# Substitutions in a minibinder against a *Pseudoalteromonas* DUF4174 protein

The target is a DUF4174 domain-containing protein from *Pseudoalteromonas*.

Target sequence: MLLNKTVFHLVVAIKLGMVYPAWADTYTLEQLRWQSRVLVMCALQERNLTRLAAKFNQQELDKRRLRIFANSYFGVFELNTDHMQLSPLEFQLCDDMPESTAHLIGLDGTIKASYRFENLNENTIYRDIDAMPMRQLELSRLKAR

Starting binder sequence: SREEEFEEDIEEAKEELKELIEEAPPEAAKEYAAKAKALEEKINYIIKNEKGGYGILMHLMSQLYKYIDELEEIAEKQ

Predicted starting complex, target first:
Amino acid sequence: MLLNKTVFHLVVAIKLGMVYPAWADTYTLEQLRWQSRVLVMCALQERNLTRLAAKFNQQELDKRRLRIFANSYFGVFELNTDHMQLSPLEFQLCDDMPESTAHLIGLDGTIKASYRFENLNENTIYRDIDAMPMRQLELSRLKAR
Amino acid sequence: SREEEFEEDIEEAKEELKELIEEAPPEAAKEYAAKAKALEEKINYIIKNEKGGYGILMHLMSQLYKYIDELEEIAEKQ
């Protein structure tokens, strides 16, 4: 039987990449310090999360070393690709945050900005990152090359 | 339940996409009708066959909204 690559990709993604086993190792926001910038989305309504996720562009995220994670009823998801994928990342940040807010964490692990979902868009996030001193240094090094 | 509420949200997004396709220019309508049909088939398969597949459904719903946003942008430029 000839496997259709699209069907095969879905089956493999479901079994191997789209569902995260409960027994797999987890990691924390602390382990992301100096690795990436992080946007944590504290959402209880999955509809709002999926609508916001559709607006991000992977190339723009990669340029800024930005990873996006969302807390939801169905688990923690990462949005740093064309996909929303279950993530083994554990964090308690949203326990103390209002519903439908997002929090931008710099490379040093500190919160640099917070947004309500109604005011959030990708360009505002990119602008806030681009204003960070560490981002300005990255940009100046690229220009000096 | 949250599962049932989420599935209702998916149906609402599907209807929103359908309305935008019906209003779109002919070339966009044809393209997005094909995309929407393919995406709906994946969603229906997961709901019917994969208990606990809400992680995948979250991803597929985000794809519905991506098409909605693209069609809204096309409409704004018309």
């Amino acid at each position: 039987m000839l496997l259709n690559k699209t069907v095969f990709h879905l089956v493999v993604a479901i079994k191997l990449g789209m569902v995260y086993p409960a027994w797999a190792d987890t990691y924390t926001l602390e382990q992301l310090r100096w690795q990436s910038r992080v946007l944590v989305m504290c959402a209880l309504q999955e509809r709002n999360l999926t609508r916001l996720a559709a607006k991000f562009n992977q190339q723009e995220l990669d340029k800024r070393r930005l990873r996006i994670f969302a807390n939801s009823y169905f688990g923690v998801f990462e949005l740093n690709t064309d996909h929303m994928q279950l993530s083994p990342l554990e964090f308690q940040l949203c326990d103390d945050m209002p519903e439908s807010t997002a929090h931008l964490i710099g490379l040093d692990g500190t919160i640099k900005a917070s947004y309500r979902f109604e005011n959030l868009n990708e360009n505002t996030i990119y602008r806030d990152i681009d204003a960070m001193p560490m981002r300005q240094l990255e940009l100046s090094r690229l220009k000096a090359r | 339940s949250r599962e049932e509420e989420f599935e209702e949200d998916i149906e609402e997004a599907k209807e929103e996409l359908k309305e935008l396709i019906e209003e779109a220019p002919p070339e966009a309508a044809k393209e997005y009708a094909a995309k929407a049909k393919a995406l709906e088939e994946k969603i229906n398969y997961i709901i019917k066959n994969e208990k606990g597949g809400y992680g995948i459904l979250m991803h597929l719903m985000s794809q519905l909204y991506k098409y909605i946003d693209e069609l809204e942008e096309i409409a704004e430029k018309q």

All structures and outcomes described here are computational predictions, and none has been measured experimentally.

## Trial 1: Phe6→Tyr

Phe6→Tyr ranks far lower than the starting design, which remains the current lead. Phe6, in binder helix 1, rests against target Glu46 and Phe74. Tyrosine adds only a hydroxyl, yet the variant cannot be placed reliably on the target. The site may lack the room or the hydrogen-bonding partner that a polar ring tip needs.

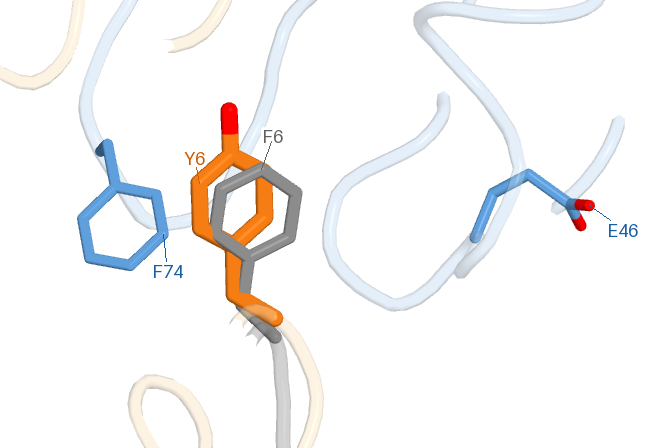
Phe6→Tyr, with the old side chain in gray, the new one in orange, and target Glu46 and Phe74 in blue. These views use one predicted model apiece and draw its polar contacts as dashes; the text goes by what most predictions agree on, which may be fewer bonds.

## Trial 2: Met58→Thr

Met58→Thr brings a large predicted loss. From binder helix 3, Met58 reaches among target Glu46, Leu49, Thr50, Phe74, Phe77 and Met84, a largely hydrophobic patch. The variant has no dependable binding geometry, but a short, branched, polar threonine would probably leave much of this space unfilled.

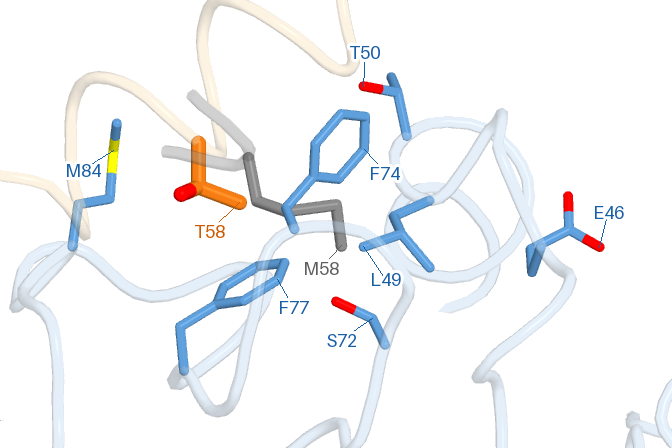
Met58→Thr among target Glu46, Leu49, Thr50, Ser72, Phe74, Phe77 and Met84.

## Trial 3: Glu3→Asp

With Glu3→Asp, predicted affinity falls sharply. Glu3 in binder helix 1 lies against target Phe74, and the aspartate variant's placement is uncertain. Because the charge is preserved and only a methylene is removed, the result suggests that reach toward the aromatic ring matters here.

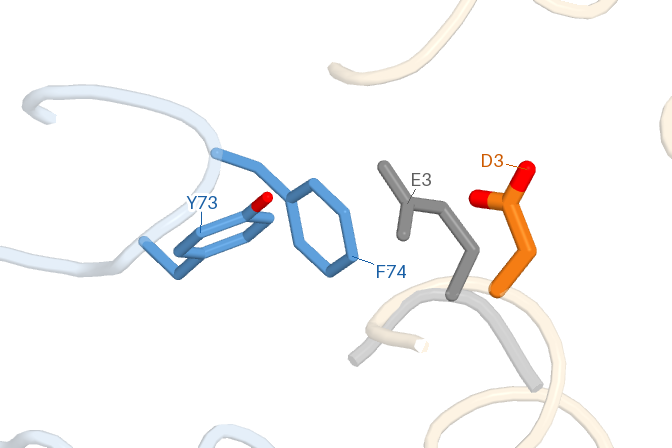
Glu3→Asp, overlaid on the earlier design's pose, beside target Tyr73 and Phe74.

## Trial 4: Arg2→Phe

Arg2→Phe underperforms in silico by a wide margin. Arg2, at the start of binder helix 1, donates a hydrogen bond to the backbone of target Leu44, forms a salt bridge with Glu46 and leans on Tyr73. No trustworthy complex emerges with phenylalanine. Its ring could in principle meet target Tyr73 but can make neither polar interaction, which likely accounts for the loss.

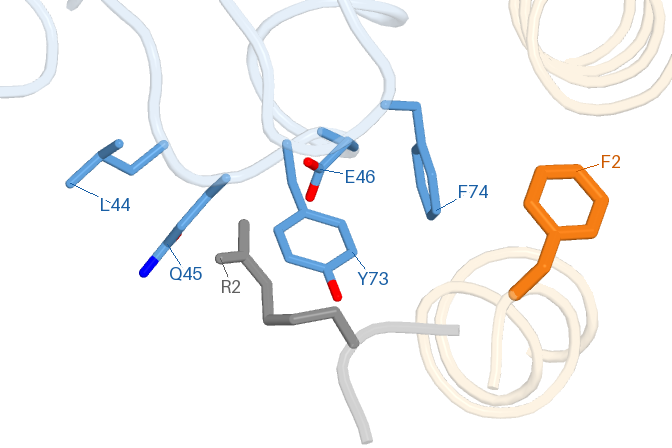
Arg2→Phe, overlaid on the earlier design's pose, with target Leu44, Gln45, Glu46, Tyr73 and Phe74.

## Trial 5: Met58→Phe

Met58→Phe ranks lower than the current lead. Phenylalanine preserves the hydrophobic character that methionine presents to target Leu49, Phe74 and Phe77, but the binder's position becomes uncertain. Hydrophobicity alone appears insufficient, perhaps because a rigid ring cannot follow the contours that a flexible chain can.

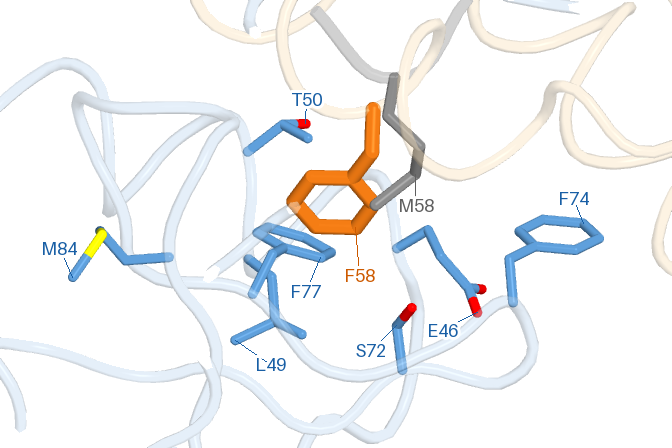
Met58→Phe with target Glu46, Leu49, Thr50, Ser72, Phe74, Phe77 and Met84.

## Trial 6: Glu72→Leu

Glu72→Leu leaves predicted affinity essentially unchanged and is not carried forward. Neither residue at this position in binder helix 3 keeps a steady contact with the target. Elsewhere, the salt bridge between binder Glu12 and target Arg47 disappears without evident cost, suggesting that it contributes little.

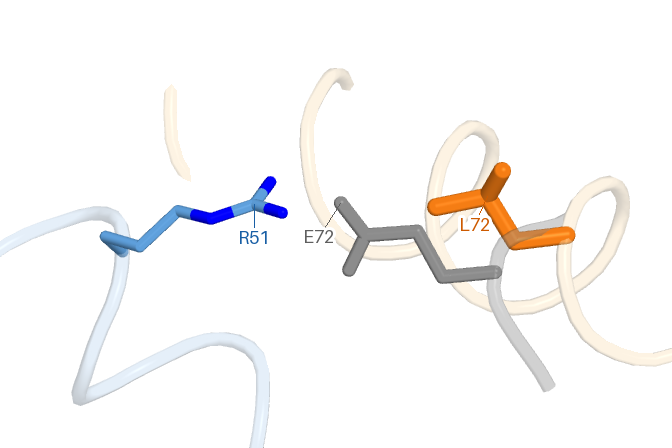
Glu72→Leu, shown with target Arg51.

## Trial 7: Glu16→Ala

Glu16→Ala gives a predicted loss. Glu16 in binder helix 1 only grazes target Arg51, and the alanine variant has no reliable docked arrangement. So slight a contact does not explain the result, although longer-range attraction between the opposite charges may play a part.

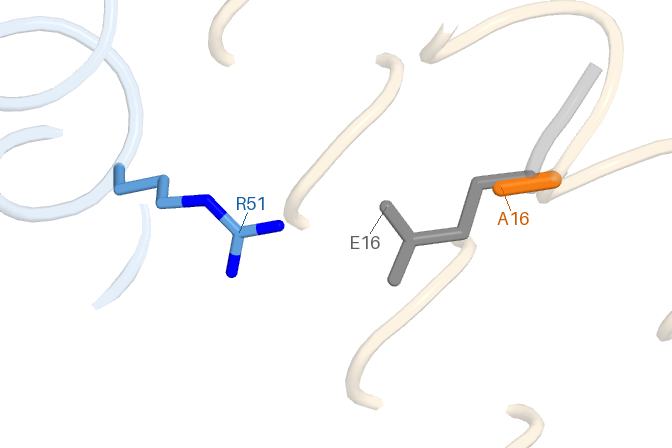
Glu16→Ala, shown with target Arg51.

## Trial 8: Met58→Leu

Predicted affinity falls with Met58→Leu. Leucine is close to methionine in size and is also nonpolar, but the packing around target Leu49, Thr50 and Phe77 can no longer be modelled with confidence. Shape is the likely difficulty, since leucine forks where methionine continues as a slender chain.

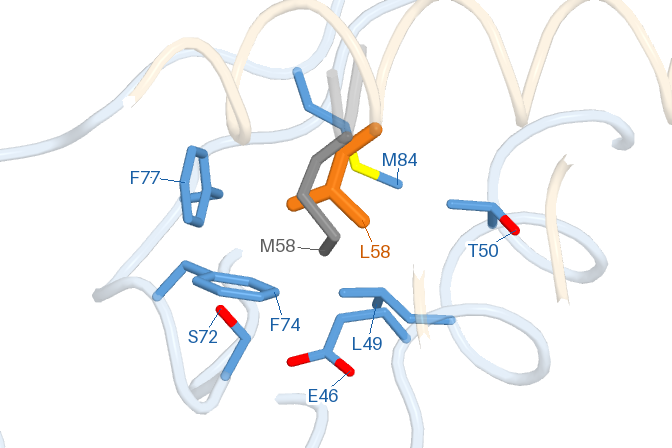
Met58→Leu amid target Glu46, Leu49, Thr50, Ser72, Phe74, Phe77 and Met84.

## Trial 9: Gly55→Trp

Gly55→Trp underperforms the current lead in silico. Gly55 in binder helix 3 makes only glancing contact with target Phe77 and Met84, and tryptophan leaves the binding mode unresolved. The absence of a side chain may let the helix approach closely, whereas a bulky indole could hold it away.

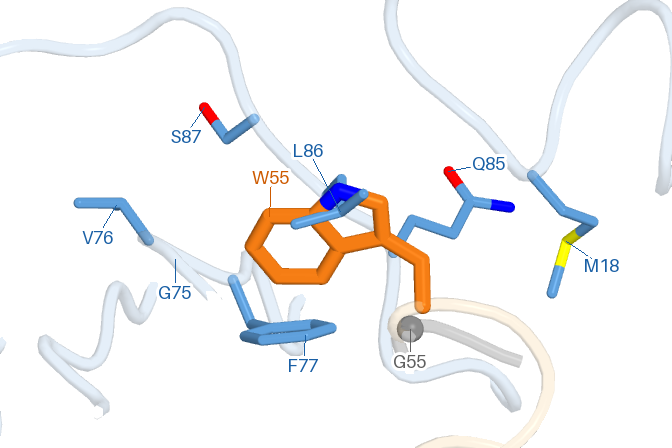
Gly55→Trp, overlaid on the earlier design's pose, with target Met18, Gly75, Val76, Phe77, Gln85, Leu86 and Ser87.

## Trial 10: Met58→Trp

Met58→Trp ranks far below the current lead. Methionine fits among target Leu49, Phe74, Phe77 and Met84, while the tryptophan variant finds no well-defined position. The indole is probably too broad and rigid for the available space, whatever hydrophobic surface it adds.

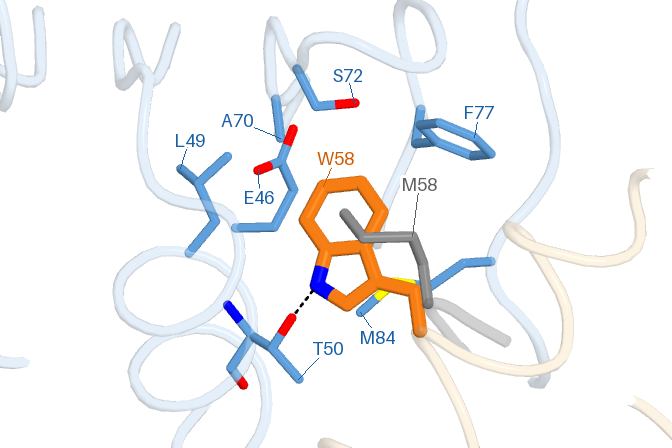
Met58→Trp with target Glu46, Leu49, Thr50, Ala70, Ser72, Phe77 and Met84.

## Trial 11: Met61→His

Met61→His produces a large predicted loss. Met61, a helical turn from binder Met58, lies against target Arg47 and Thr50. The variant's contacts cannot be assigned reliably. A shorter, more polar imidazole may be poorly suited to covering the nonpolar portions of those target side chains.

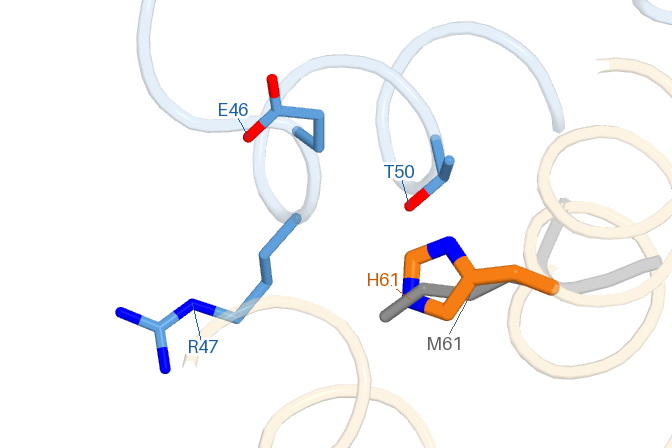
Met61→His, overlaid on the earlier design's pose, near target Glu46, Arg47 and Thr50.

## Trial 12: Arg2→Leu

Arg2→Leu lowers predicted affinity steeply. Leucine cannot reproduce arginine's hydrogen bond to the target Leu44 backbone or its salt bridge with Glu46, and the modelled complex is unreliable. Aromatic and aliphatic replacements fare similarly, which points to a need for arginine's charged, hydrogen-bonding end.

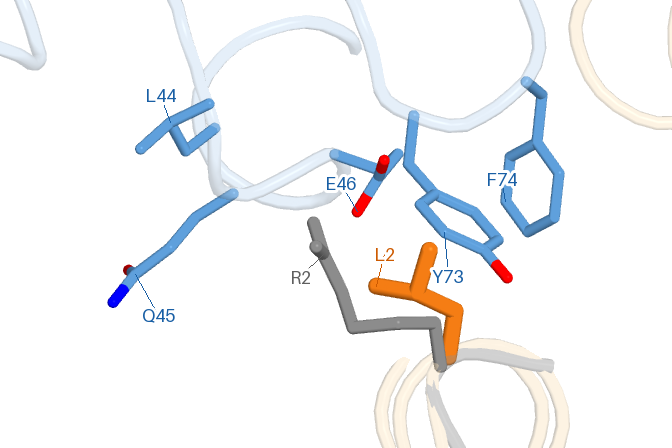
Arg2→Leu, overlaid on the earlier design's pose, with target Leu44, Gln45, Glu46, Tyr73 and Phe74.

## Trial 13: Met58→Val

Met58→Val ranks lower, so the starting design remains the current lead. Valine is nonpolar but probably too short to match methionine's reach toward target Leu49 and Phe77, and its binding geometry is uncertain. The loss is milder than with the similarly shaped threonine, consistent with an added penalty for polarity.

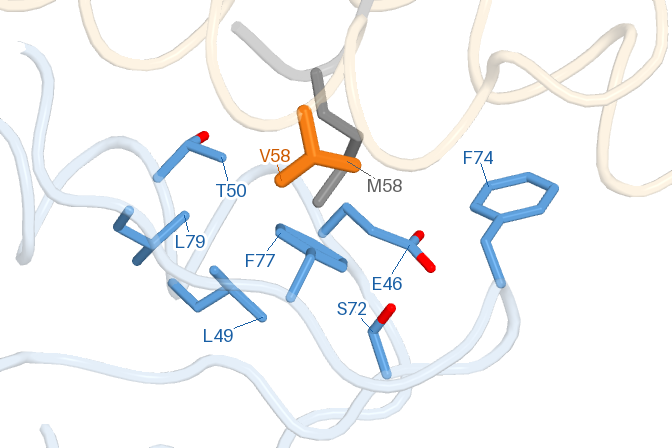
Met58→Val among target Glu46, Leu49, Thr50, Ser72, Phe74, Phe77 and Leu79.

## Trial 14: Asp69→Phe

Asp69→Phe yields a large predicted gain and becomes the current lead. Asp69 in binder helix 3 forms a salt bridge with target Lys55, whereas phenylalanine settles against target Arg51, Ala54 and Lys55. Arginine and lysine have long hydrocarbon stems, which together with the alanine methyl offer a nonpolar surface. Covering that surface is plausibly worth more than the ion pair it replaces.

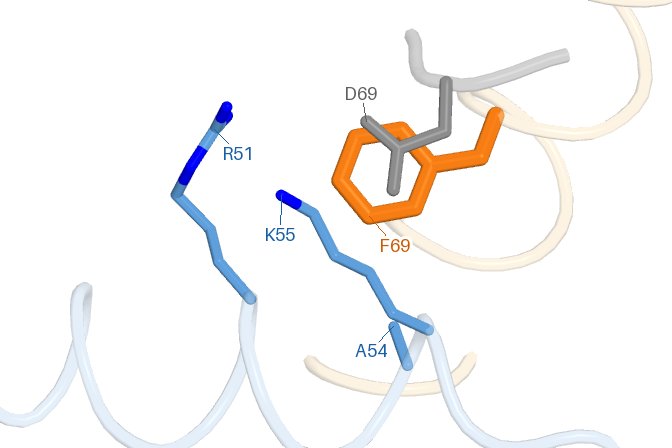
Asp69→Phe beside target Arg51, Ala54 and Lys55.

## Trial 15: Glu3→Leu

Glu3→Leu ranks lower than the current lead, which now carries Phe69. Glutamate lies against target Phe74, but leucine only brushes it, and a new contact between binder Met58 and target Leu79 does not compensate. As with aspartate, a side chain that branches earlier seems less able to lie along the ring.

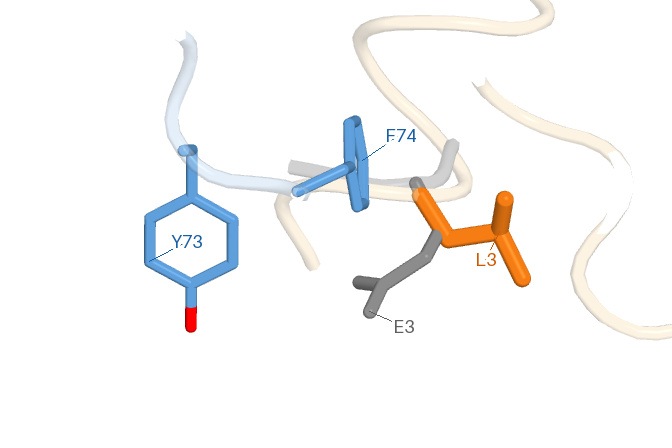
Glu3→Leu beside target Tyr73 and Phe74.

## Trial 16: Ser62→Thr

Ser62→Thr outperforms the current lead in silico and is carried forward with Phe69. Ser62 in binder helix 3 contacts target Thr50, while threonine instead meets Ala53 and Ala54, a turn further along the target helix. Threonine keeps the hydroxyl and adds a methyl group, which probably suits the shallow nonpolar surface of these alanines.

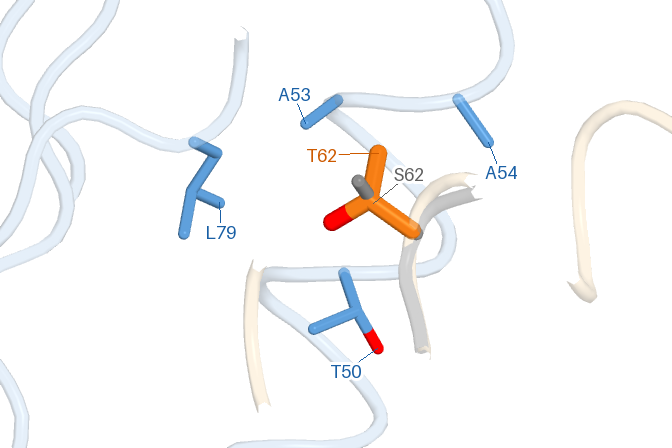
Ser62→Thr with target Thr50, Ala53, Ala54 and Leu79.

## Trial 17: Tyr67→His

Tyr67→His ranks about level with the current lead and is not retained. Neither side chain at this position in binder helix 3 engages the target consistently, in keeping with the neutral result. Binder Met58 gains a contact with target Leu49, with no evident benefit.

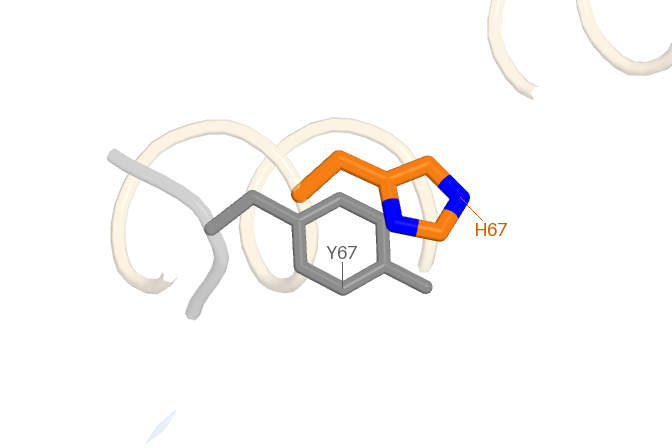
Tyr67→His, with no target residue near enough to be drawn.

## Trial 18: Tyr65→Glu

Predicted affinity falls with Tyr65→Glu. Tyr65 in binder helix 3 spans target Arg47, Thr50 and Arg51. Glutamate keeps only the Arg51 contact, adding a salt bridge there, and the binder shifts on the target.

In the new arrangement, binder Glu5 gains packing and a backbone hydrogen bond with target Arg47, and binder Glu16 pairs with target Arg51. However, target Glu46 loses its salt bridge to binder Arg2 and its contact with binder Phe6, while binder Asp9 no longer packs against target Arg47. The new ion pairs apparently do not repay the loss of aromatic coverage and the disturbance to helix 1.

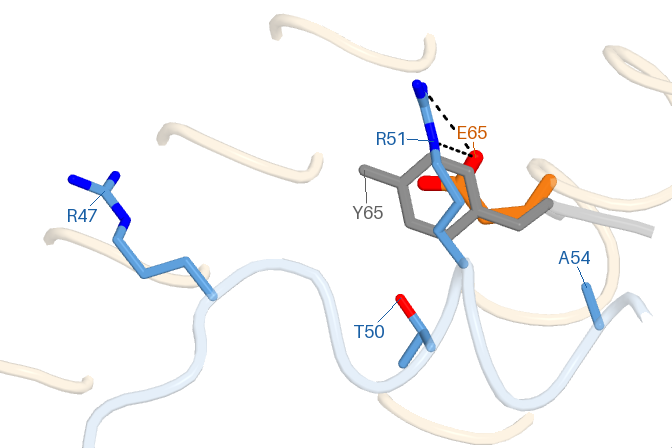
Tyr65→Glu with target Arg47, Thr50, Arg51 and Ala54.

## Trial 19: Met58→Phe

Met58→Phe, now made alongside Thr62 and Phe69, underperforms in silico and is not retained. In the current lead, Met58 contacts target Glu46, Thr50, Ser72 and Phe77. Phenylalanine keeps Thr50 and Phe77 and gains Leu49, but gives up Glu46 and Ser72. Binder Arg2 also loses its hydrogen bond to the target Leu44 backbone, and binder Tyr65 its contact with target Arg47. The ring seems to fit only at the expense of other parts of the interface.

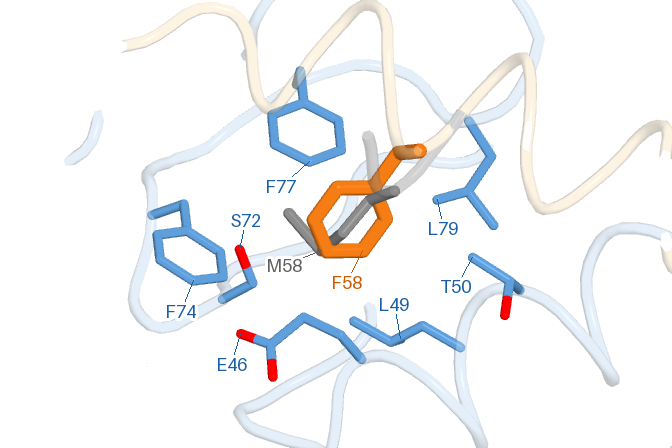
Met58→Phe among target Glu46, Leu49, Thr50, Ser72, Phe74, Phe77 and Leu79.

## Final design: Ser62→Thr/Asp69→Phe

The best design overall carries Ser62→Thr/Asp69→Phe. It ranks far higher than the starting design, and its interface is predicted with confidence.

Final binder sequence: SREEEFEEDIEEAKEELKELIEEAPPEAAKEYAAKAKALEEKINYIIKNEKGGYGILMHLMTQLYKYIFELEEIAEKQ

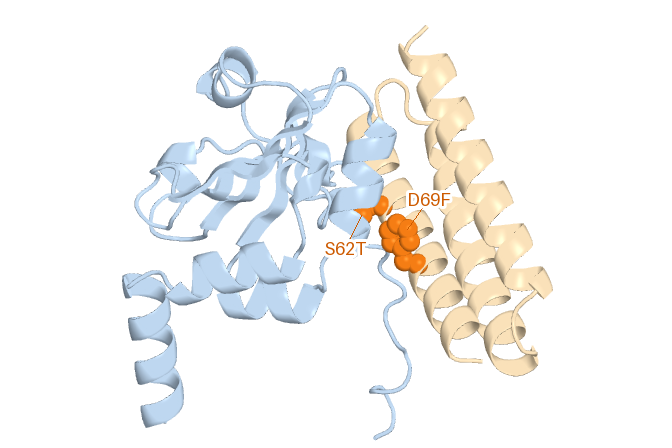
The whole final complex, with the target in pale blue, the binder in pale orange and the side chains that differ from the start as orange spheres.

## What the predictions favor against this target

The predictions favor a binder whose helices 1 and 3 cover the target helix from Glu46 to Lys55 and the neighboring aromatics Tyr73, Phe74 and Phe77.

On binder helix 1, position 2 favors arginine, which engages the target Leu44 backbone and Glu46 as the hydrophobic replacements cannot. Position 3 favors glutamate, apparently for its reach to target Phe74, and position 6 favors phenylalanine without an added hydroxyl. Binder Glu16 is preferred to alanine, although its contacts do not show why.

On binder helix 3, position 58 favors methionine over every replacement tried, suggesting a need for a flexible, unbranched, nonpolar chain. Methionine is also preferred to histidine at 61, and glycine to tryptophan at 55. Aromatic residues suit positions 65 and 69, where they lie against the target's arginine and lysine side chains, and threonine suits position 62. Both predicted gains add nonpolar contact around target Ala54. Binder Asp9, Tyr54, His59 and Lys66 also contact the target in the final model, but their preferences are untested, while the substitutions tried at 67 and 72 make little difference.

The predictions argue against removing the polar anchor at binder position 2, shortening position 3, crowding position 55, and placing branched or aromatic residues at 58. They also caution against choosing an acidic residue simply because the target presents a basic one: at both 65 and 69, an aromatic ring ranks higher than a carboxylate that forms a salt bridge.